User: What is the target, and where does the binder sit?

Advisor: It is a dirigent protein from the fungal family Nectriaceae. The site is mostly loops with a short helical stretch, mixing hydrophobic side chains, exposed backbone and several acidic residues. All structures and binding outcomes here come from computation, not measurement.

User: The target sequence is: MKFANFPILIPAFTAQIYIDAPLVINPDLLNIPFVPNLGTLVSEPGYEPPLEATFVHGSDFLRRDPDGQRVRLDVSSVARDSMSGAMLRFSYNGVVGVAGDEGRVIRGDGNATTTGFGNAFVQVRFETNASGLKPLQDKLYVGSGRFIVEENQPIIVEYKISEVGAQCSEQPEGG

The starting minibinder, 65 residues long, is: QSWEDSPGGPSWLKQKMIVLAIQNPNLDKELAKEYLKEAREALKNGDYEEFYYIFEDFIKLVAEQ

A model of the two together, with the target as the first chain:
């Protein structure tokens, strides 16, 4: 193994966030509201603790870098888990490269289309008082994102969120 | 391209039409779909004056609810 002791990524959640039109605060700062009571945050099959949540509300303070090549995400939101009824704070910060397709979406270009993964990455945090969900606060999460652009629905930001974990120490060659 | 122009751009105004339709349950769903269809066609054809006419007419419809 050429790169021993690097962390691994364990699939954990898929988030789909429906967004409203941006609100301009200044030339380099937007607030992008979530469409309230829409969107999902769902655990991957077999992930513990299980979660099946809907976003109640939230927003992104999206800031453009001085060189125009990236935007910085700053999201706070509330989700409600349908299984427990609990509220969770779901928050994240991240970076999006905007030279290509993602920039067309954020600018609202007429030719904007669904993007691929690989240009948007986030660090995700949870906060909740629900006892069955408190283990989420003890882990580190990262996400890879894309924009889904389809006729007749709001733009969706989709994240594939992974738990940061250790390599298996029981089987040195078994990845 | 400044952020100042983005929320006023035609694609974001079309997005706002979709969100307003979702947020106004008393709005006739089929009528809203027709407005959205015509708005999309106007944008596809580059007919921005037609798009803004459709958008403004849709906003008046929503305000009348």
């Amino acid at each position: 193994m050429k790169f021993a002791n690097f962390p691994i990524l364990i699939p954990a959640f898929t988030a789909q966030i429906y967004i409203d039109a941006p609100l301009v605060i200044n030339p380099d700062l937007l607030n992008i509201p979530f469409v309230p009571n829409l969107g999902t945050l769902v655990s991957e099959p077999g992930y513990e603790p299980p979660l099946e949540a809907t976003f109640v509300h939230g927003s992104d303070f999206l800031r453009r870098d001085p060189d125009g090549q990236r935007v910085r995400l700053d999201v706070s939101s509330v989700a409600r888990d349908s299984m427990s009824g609990a509220m969770l704070r779901f928050s994240y910060n991240g970076v999006v490269g905007v030279a290509g397709d993602e920039g067309r979406v954020i600018r609202g270009d007429g030719n904007a289309t669904t993007t691929g993964f690989g240009n948007a990455f986030v660090q995700v945090r949870f906060e909740t008082n629900a006892s069955g969900l408190k283990p989420l606060q003890d882990k580190l999460y990262v996400g890879s994102g894309r924009f889904i652009v389809e006729e007749n629905q709001p733009i969706i930001v989709e994240y594939k969120i992974s738990e940061v974990g250790a390599q298996c120490s029981e089987q040195p060659e078994g990845g | 391209q400044s952020w100042e122009d983005s929320p006023g751009g035609p694609s974001w105004l079309k997005q706002k039409m979709i969100v307003l339709a979702i947020q106004n349950p008393n709005l006739d769903k089929e009528l809203a779909k027709e407005y959205l269809k015509e708005a999309r066609e106007a944008l596809k054809n580059g007919d921005y004056e037609e798009f803004y006419y459709i958008f403004e007419d849709f906003i008046k419809l929503v305000a009348e609810q």

What does R to L at position 40 do?

Advisor: Binder R40, in the second helix, makes a salt bridge with target E151 and a hydrogen bond to N152. The design ranks about the same, so arginine stays. Leucine still rests against E151, suggesting those polar links are dispensable.

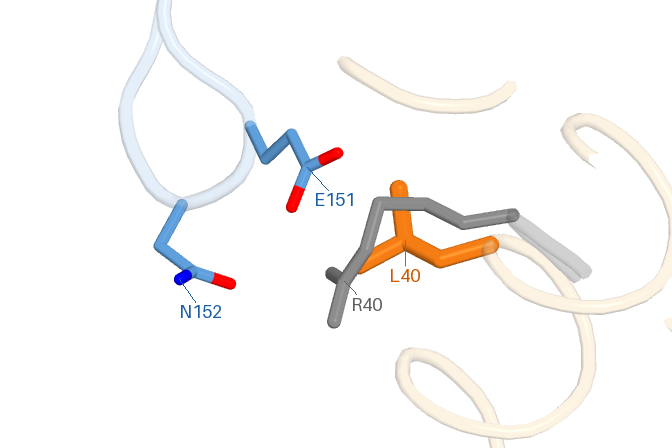
R to L at position 40, with the old side chain gray, the new one orange, and target E151 and N152 blue. Only one of the repeated predictions is pictured each time, with dashes for its possible hydrogen bonds; the discussion ignores those that don't recur across predictions.

User: And I to V at position 22?

Advisor: Binder I22, in the first helix, touches target P154. Predicted affinity increases, making this the best design so far. Valine keeps that contact and binder Q23 reaches target V35, though binder S11 and W12 lose some contacts. The smaller side chain may let the helix settle differently.

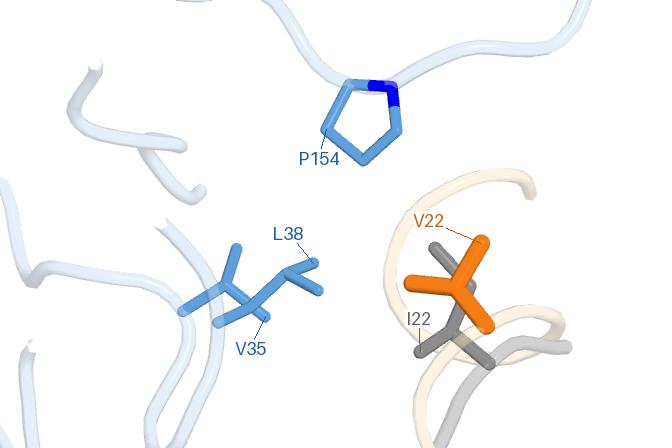
I to V at position 22, near target V35, L38 and P154.

User: What about V to K at position 19?

Advisor: Binder V19 nestles among target D20, V35 and P154. The design ranks far worse and has no reliable placement on the target. A long, charged side chain probably suits this largely hydrophobic spot poorly.

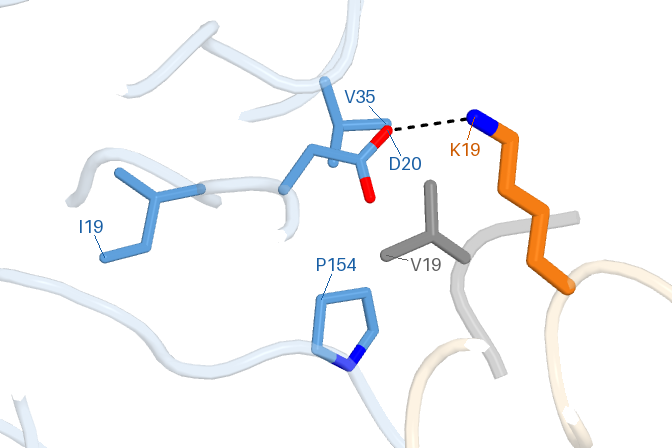
V to K at position 19, near target D20, V35 and P154.

User: Q to H at position 15?

Advisor: Binder Q15, in the first helix, now touches only target I155. Computed binding goes up, and the change is carried forward. Histidine meets target D20, P154 and I155, while binder W12 regains target I106. Its compact ring seems to fill this space better.

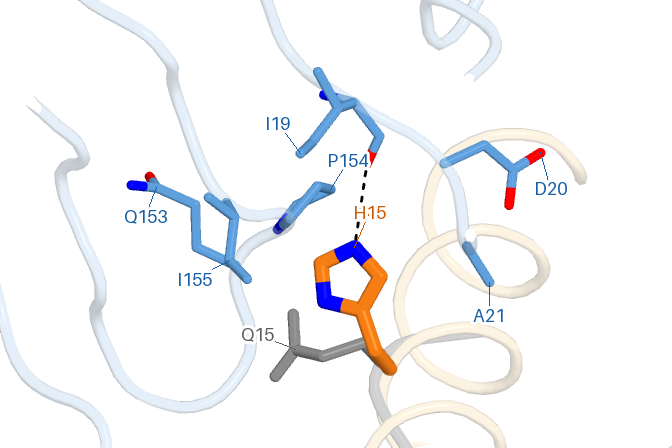
Q to H at position 15, near target D20, P154 and I155.

User: How about S to F at position 6, H to R at 15 and V to R at 19?

Advisor: Binder S6, in the opening loop, touches target R107, while binder H15 and V19 share target D20 and P154. Together these bring a large predicted loss. Phenylalanine only grazes R107. Binder R15 hydrogen-bonds to the backbone of target E150 and Q153, and binder R19 forms a salt bridge with D20, but positions 15, 18 and 19 all leave P154. The lost packing may outweigh the new polar bonds.

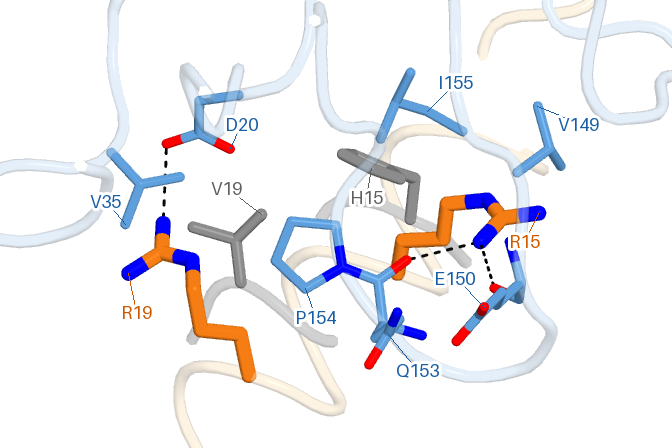
H to R at position 15 and V to R at 19, near target D20, E150, Q153 and P154.

User: W to I at position 12, V to N at 19 and L to Q at 36?

Advisor: Binder W12, in the first helix, lies against target A21, P22, I106, G108 and I155 and hydrogen-bonds to the I106 backbone. Binder V19 covers target V35 and P154, and binder L36 brushes target N152. Predicted affinity decreases sharply, with no dependable pose. Reduced hydrophobic packing is a plausible cause, though no change is isolated.

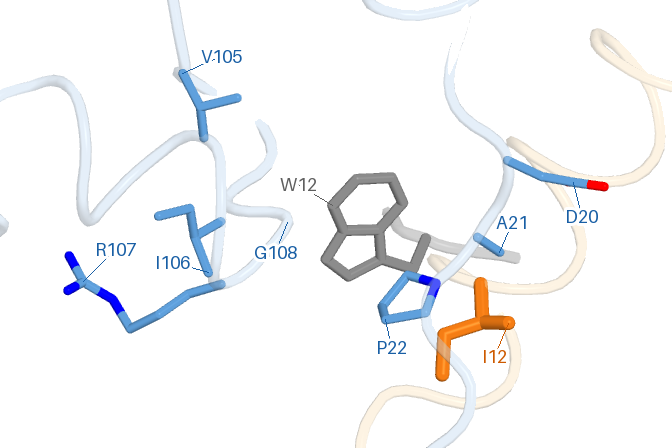
W to I at position 12, near target A21, P22 and I106.

User: A to K at position 32?

Advisor: Binder A32, in the second helix, has no lasting target contact. The change is predicted to be harmless, but is not adopted here. Lysine also stays clear of the target, which probably explains the tolerance.

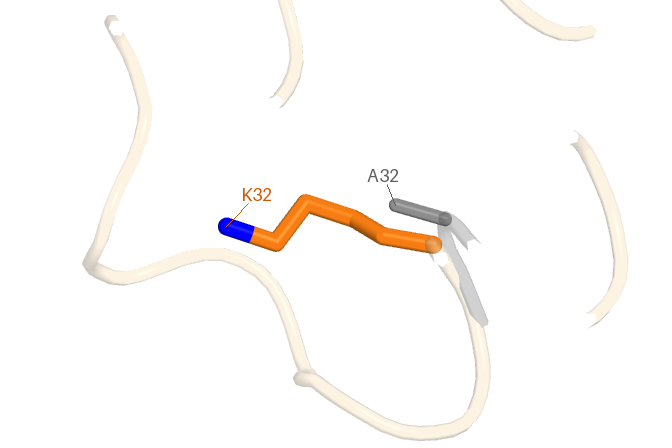
A to K at position 32, with no target residue close enough to draw.

User: S to T at position 6?

Advisor: Binder S6 leans on target R107. Computed binding is about level, so serine stays. Threonine makes only glancing contact with R107, suggesting this packing contributes little.

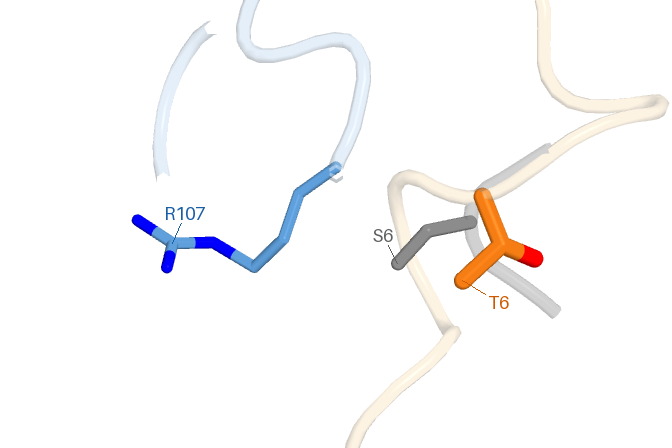
S to T at position 6, beside target R107.

User: What happens with W to R at position 12?

Advisor: Binder W12 spans the patch around target P22, I106 and I155. This design ranks worse. Arginine touches P22 and hydrogen-bonds to the backbone of target I106 and R107, but gives up the other packing. Those bonds apparently cannot replace a broad aromatic ring.

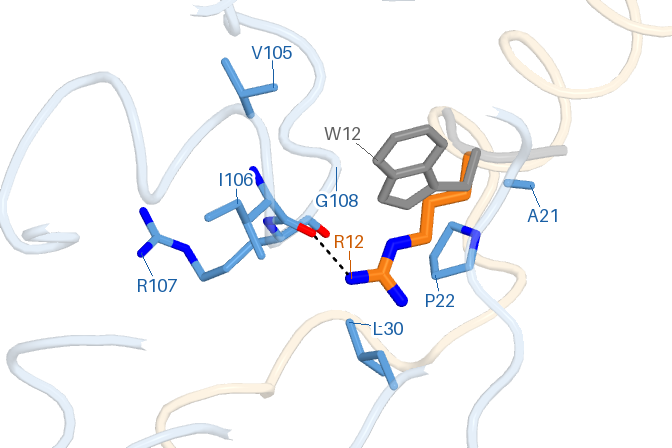
W to R at position 12, near target P22, I106 and R107.

User: W to Q at position 3, K to R at 14 and A to K at 32?

Advisor: Binder W3, in the opening loop, touches target R64, V71, I106 and R107, while the other two make no persistent contact. The result is a predicted gain, and all three enter the best design so far. Binder Q3 and K32 have no stable target partner, but binder R14 hydrogen-bonds to target N152, and binder S6 forms a backbone hydrogen bond with R107. These bonds may help. Since K32 alone is neutral, the gain probably involves position 3, 14 or both.

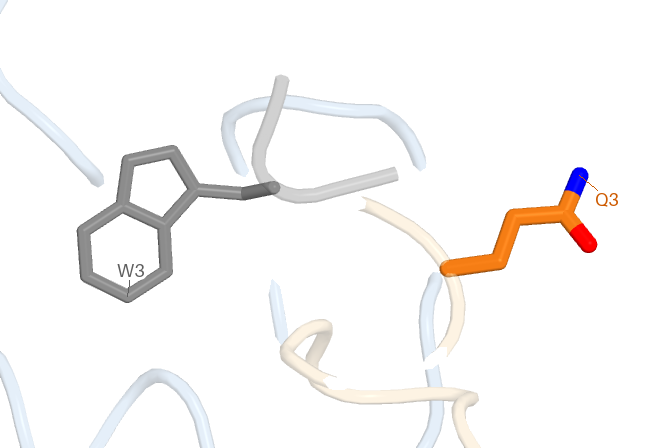
W to Q at position 3, with the old binder overlaid on the new pose and no target residue close enough to draw.

User: V to L at position 22?

Advisor: Binder V22 sits against target P154. Computed binding goes down steeply. The binder shifts, and leucine meets target T54 instead. Since valine also outranks isoleucine, room here may be limited.

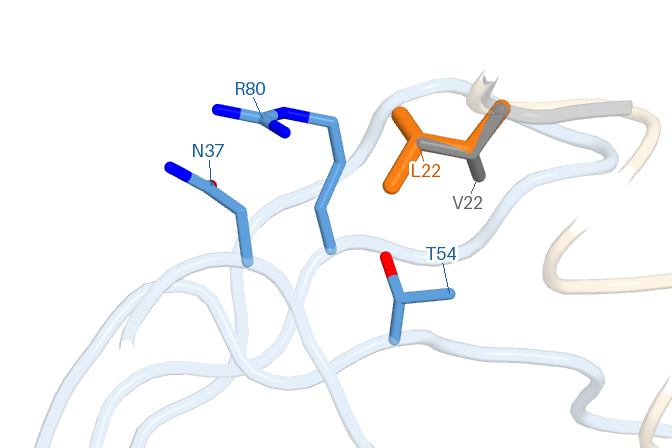
V to L at position 22, near target N37, T54 and R80, with the old binder overlaid on the new pose.

User: Q to F at position 3, H to F at 15 and V to P at 22?

Advisor: Binder Q3 has no steady partner. Binder H15 now hydrogen-bonds to the backbone of target I19 and, like binder V22, touches target P154. The combination ranks far worse, leaving the pose uncertain. Phenylalanine cannot make histidine's hydrogen bond and proline can disrupt a helix, so either could contribute.

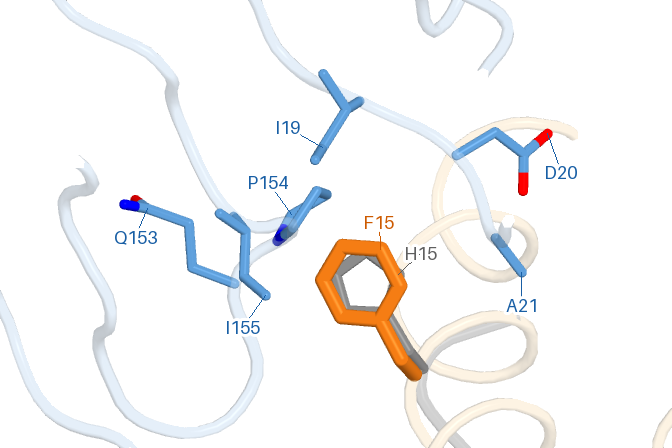
H to F at position 15, overlaid on the earlier pose near target I19, P154 and I155.

User: D to Y at position 5, S to A at 11 and W to L at 12?

Advisor: Binder D5 lies near the like-charged target D109, binder S11 hydrogen-bonds to the backbone of target G108, and binder W12 covers the patch around target I106. Predicted affinity decreases. In a shifted pose, tyrosine reaches target P27, D28, L30, L62, R64 and I106. Alanine loses the hydrogen bond and leucine keeps only target P22 and G108, losses that may outweigh tyrosine's contacts.

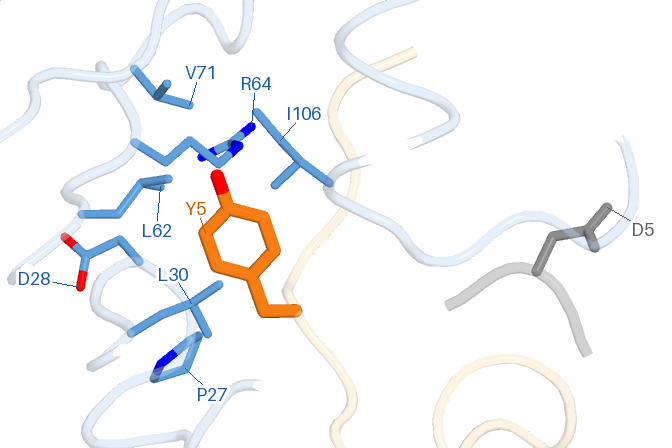
D to Y at position 5, near target P27, L30 and L62, with the old binder overlaid on the new pose.

User: W to I at position 12, K to F at 16 and L to A at 36?

Advisor: Binder W12 holds its usual patch, binder K16 forms a salt bridge with target D20, and binder L36 touches target N152. This set is predicted to be very harmful, and no trustworthy pose emerges. Removing both the tryptophan ring and the salt bridge may be responsible.

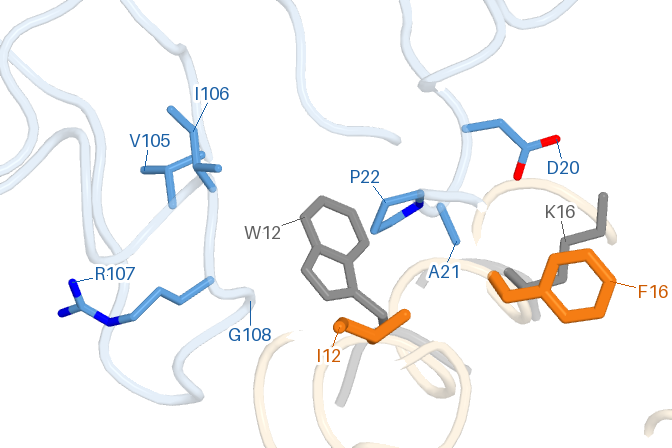
W to I at position 12 and K to F at 16, near target D20, P22 and I106.

User: P to S at position 7, W to K at 12 and H to R at 15?

Advisor: Binder P7 touches target P22 and L30, while binder W12 and H15 bond to the backbone of target I106 and I19, respectively. The predicted loss is large. With the placement unresolved, contacts cannot explain it, though trading three rings for flexible polar side chains plausibly weakens packing.

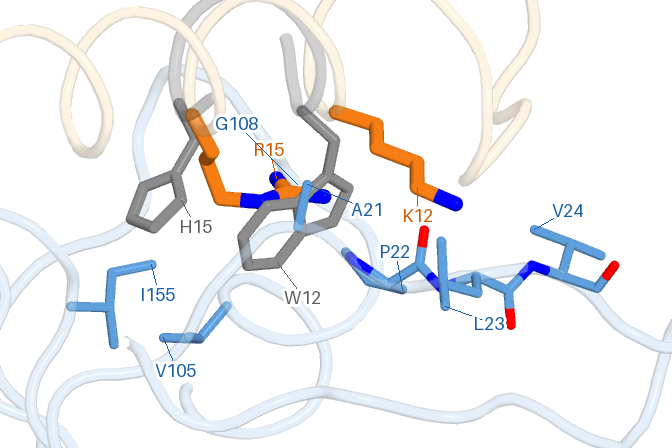
H to R at position 15 and W to K at 12, overlaid on the earlier pose near target A21, P22 and I155.

User: I to P at position 18?

Advisor: Binder I18 lies along target N152, Q153 and P154. The design ranks far worse. It adopts a different pose, with proline against target E52, perhaps because proline distorts the first helix.

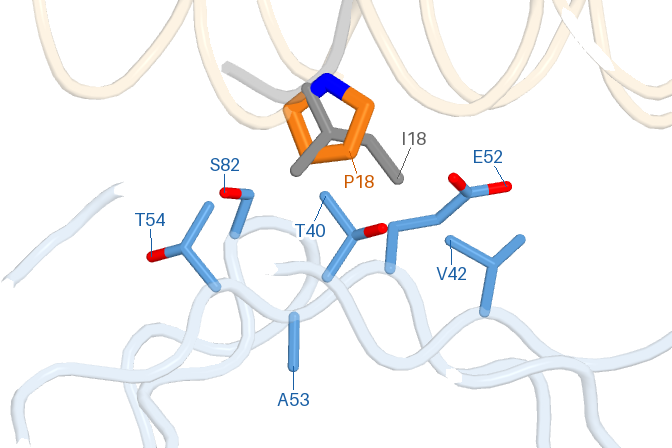
I to P at position 18, near target E52 and T54, with the old binder overlaid on the new pose.

User: Which design is best overall?

Advisor: It carries W to Q at position 3, K to R at 14, Q to H at 15, I to V at 22 and A to K at 32. It ranks far better than the start and has a confidently predicted interface. Its sequence is: QSQEDSPGGPSWLRHKMIVLAVQNPNLDKELKKEYLKEAREALKNGDYEEFYYIFEDFIKLVAEQ

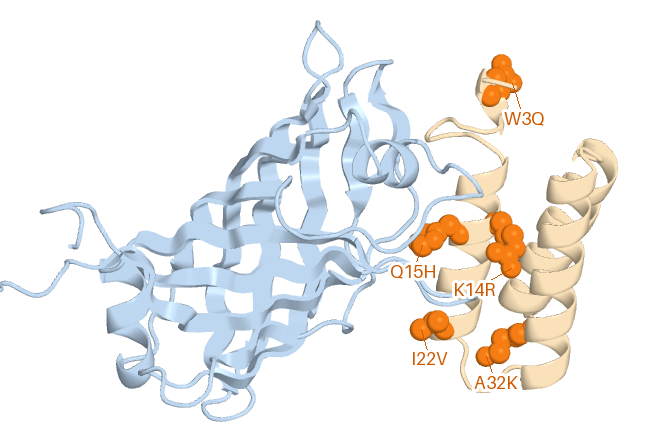
The whole complex, with the target pale blue, the binder pale orange and side chains that differ from the start as orange spheres.

User: What does this target want from a binder?

Advisor: The predictions favor an interface carried by the binder's first helix. They prefer a broad aromatic, W12, between target P22 and I106, and a compact hydrogen-bonding ring, H15, beside target I19 and I155. Hydrophobic binder residues I18, V19 and V22 surround target P154, with valine preferred over larger side chains at 22. Binder R14 and K16 add polar links to target N152 and D20, though neither is tested alone. Binder positions 6, 32 and 40 tolerate the single changes tried.

The predictions disfavor replacing binder W12, placing charged or polar residues at 19, putting proline into the contact helix, and trading packing on target P154 for polar bonds.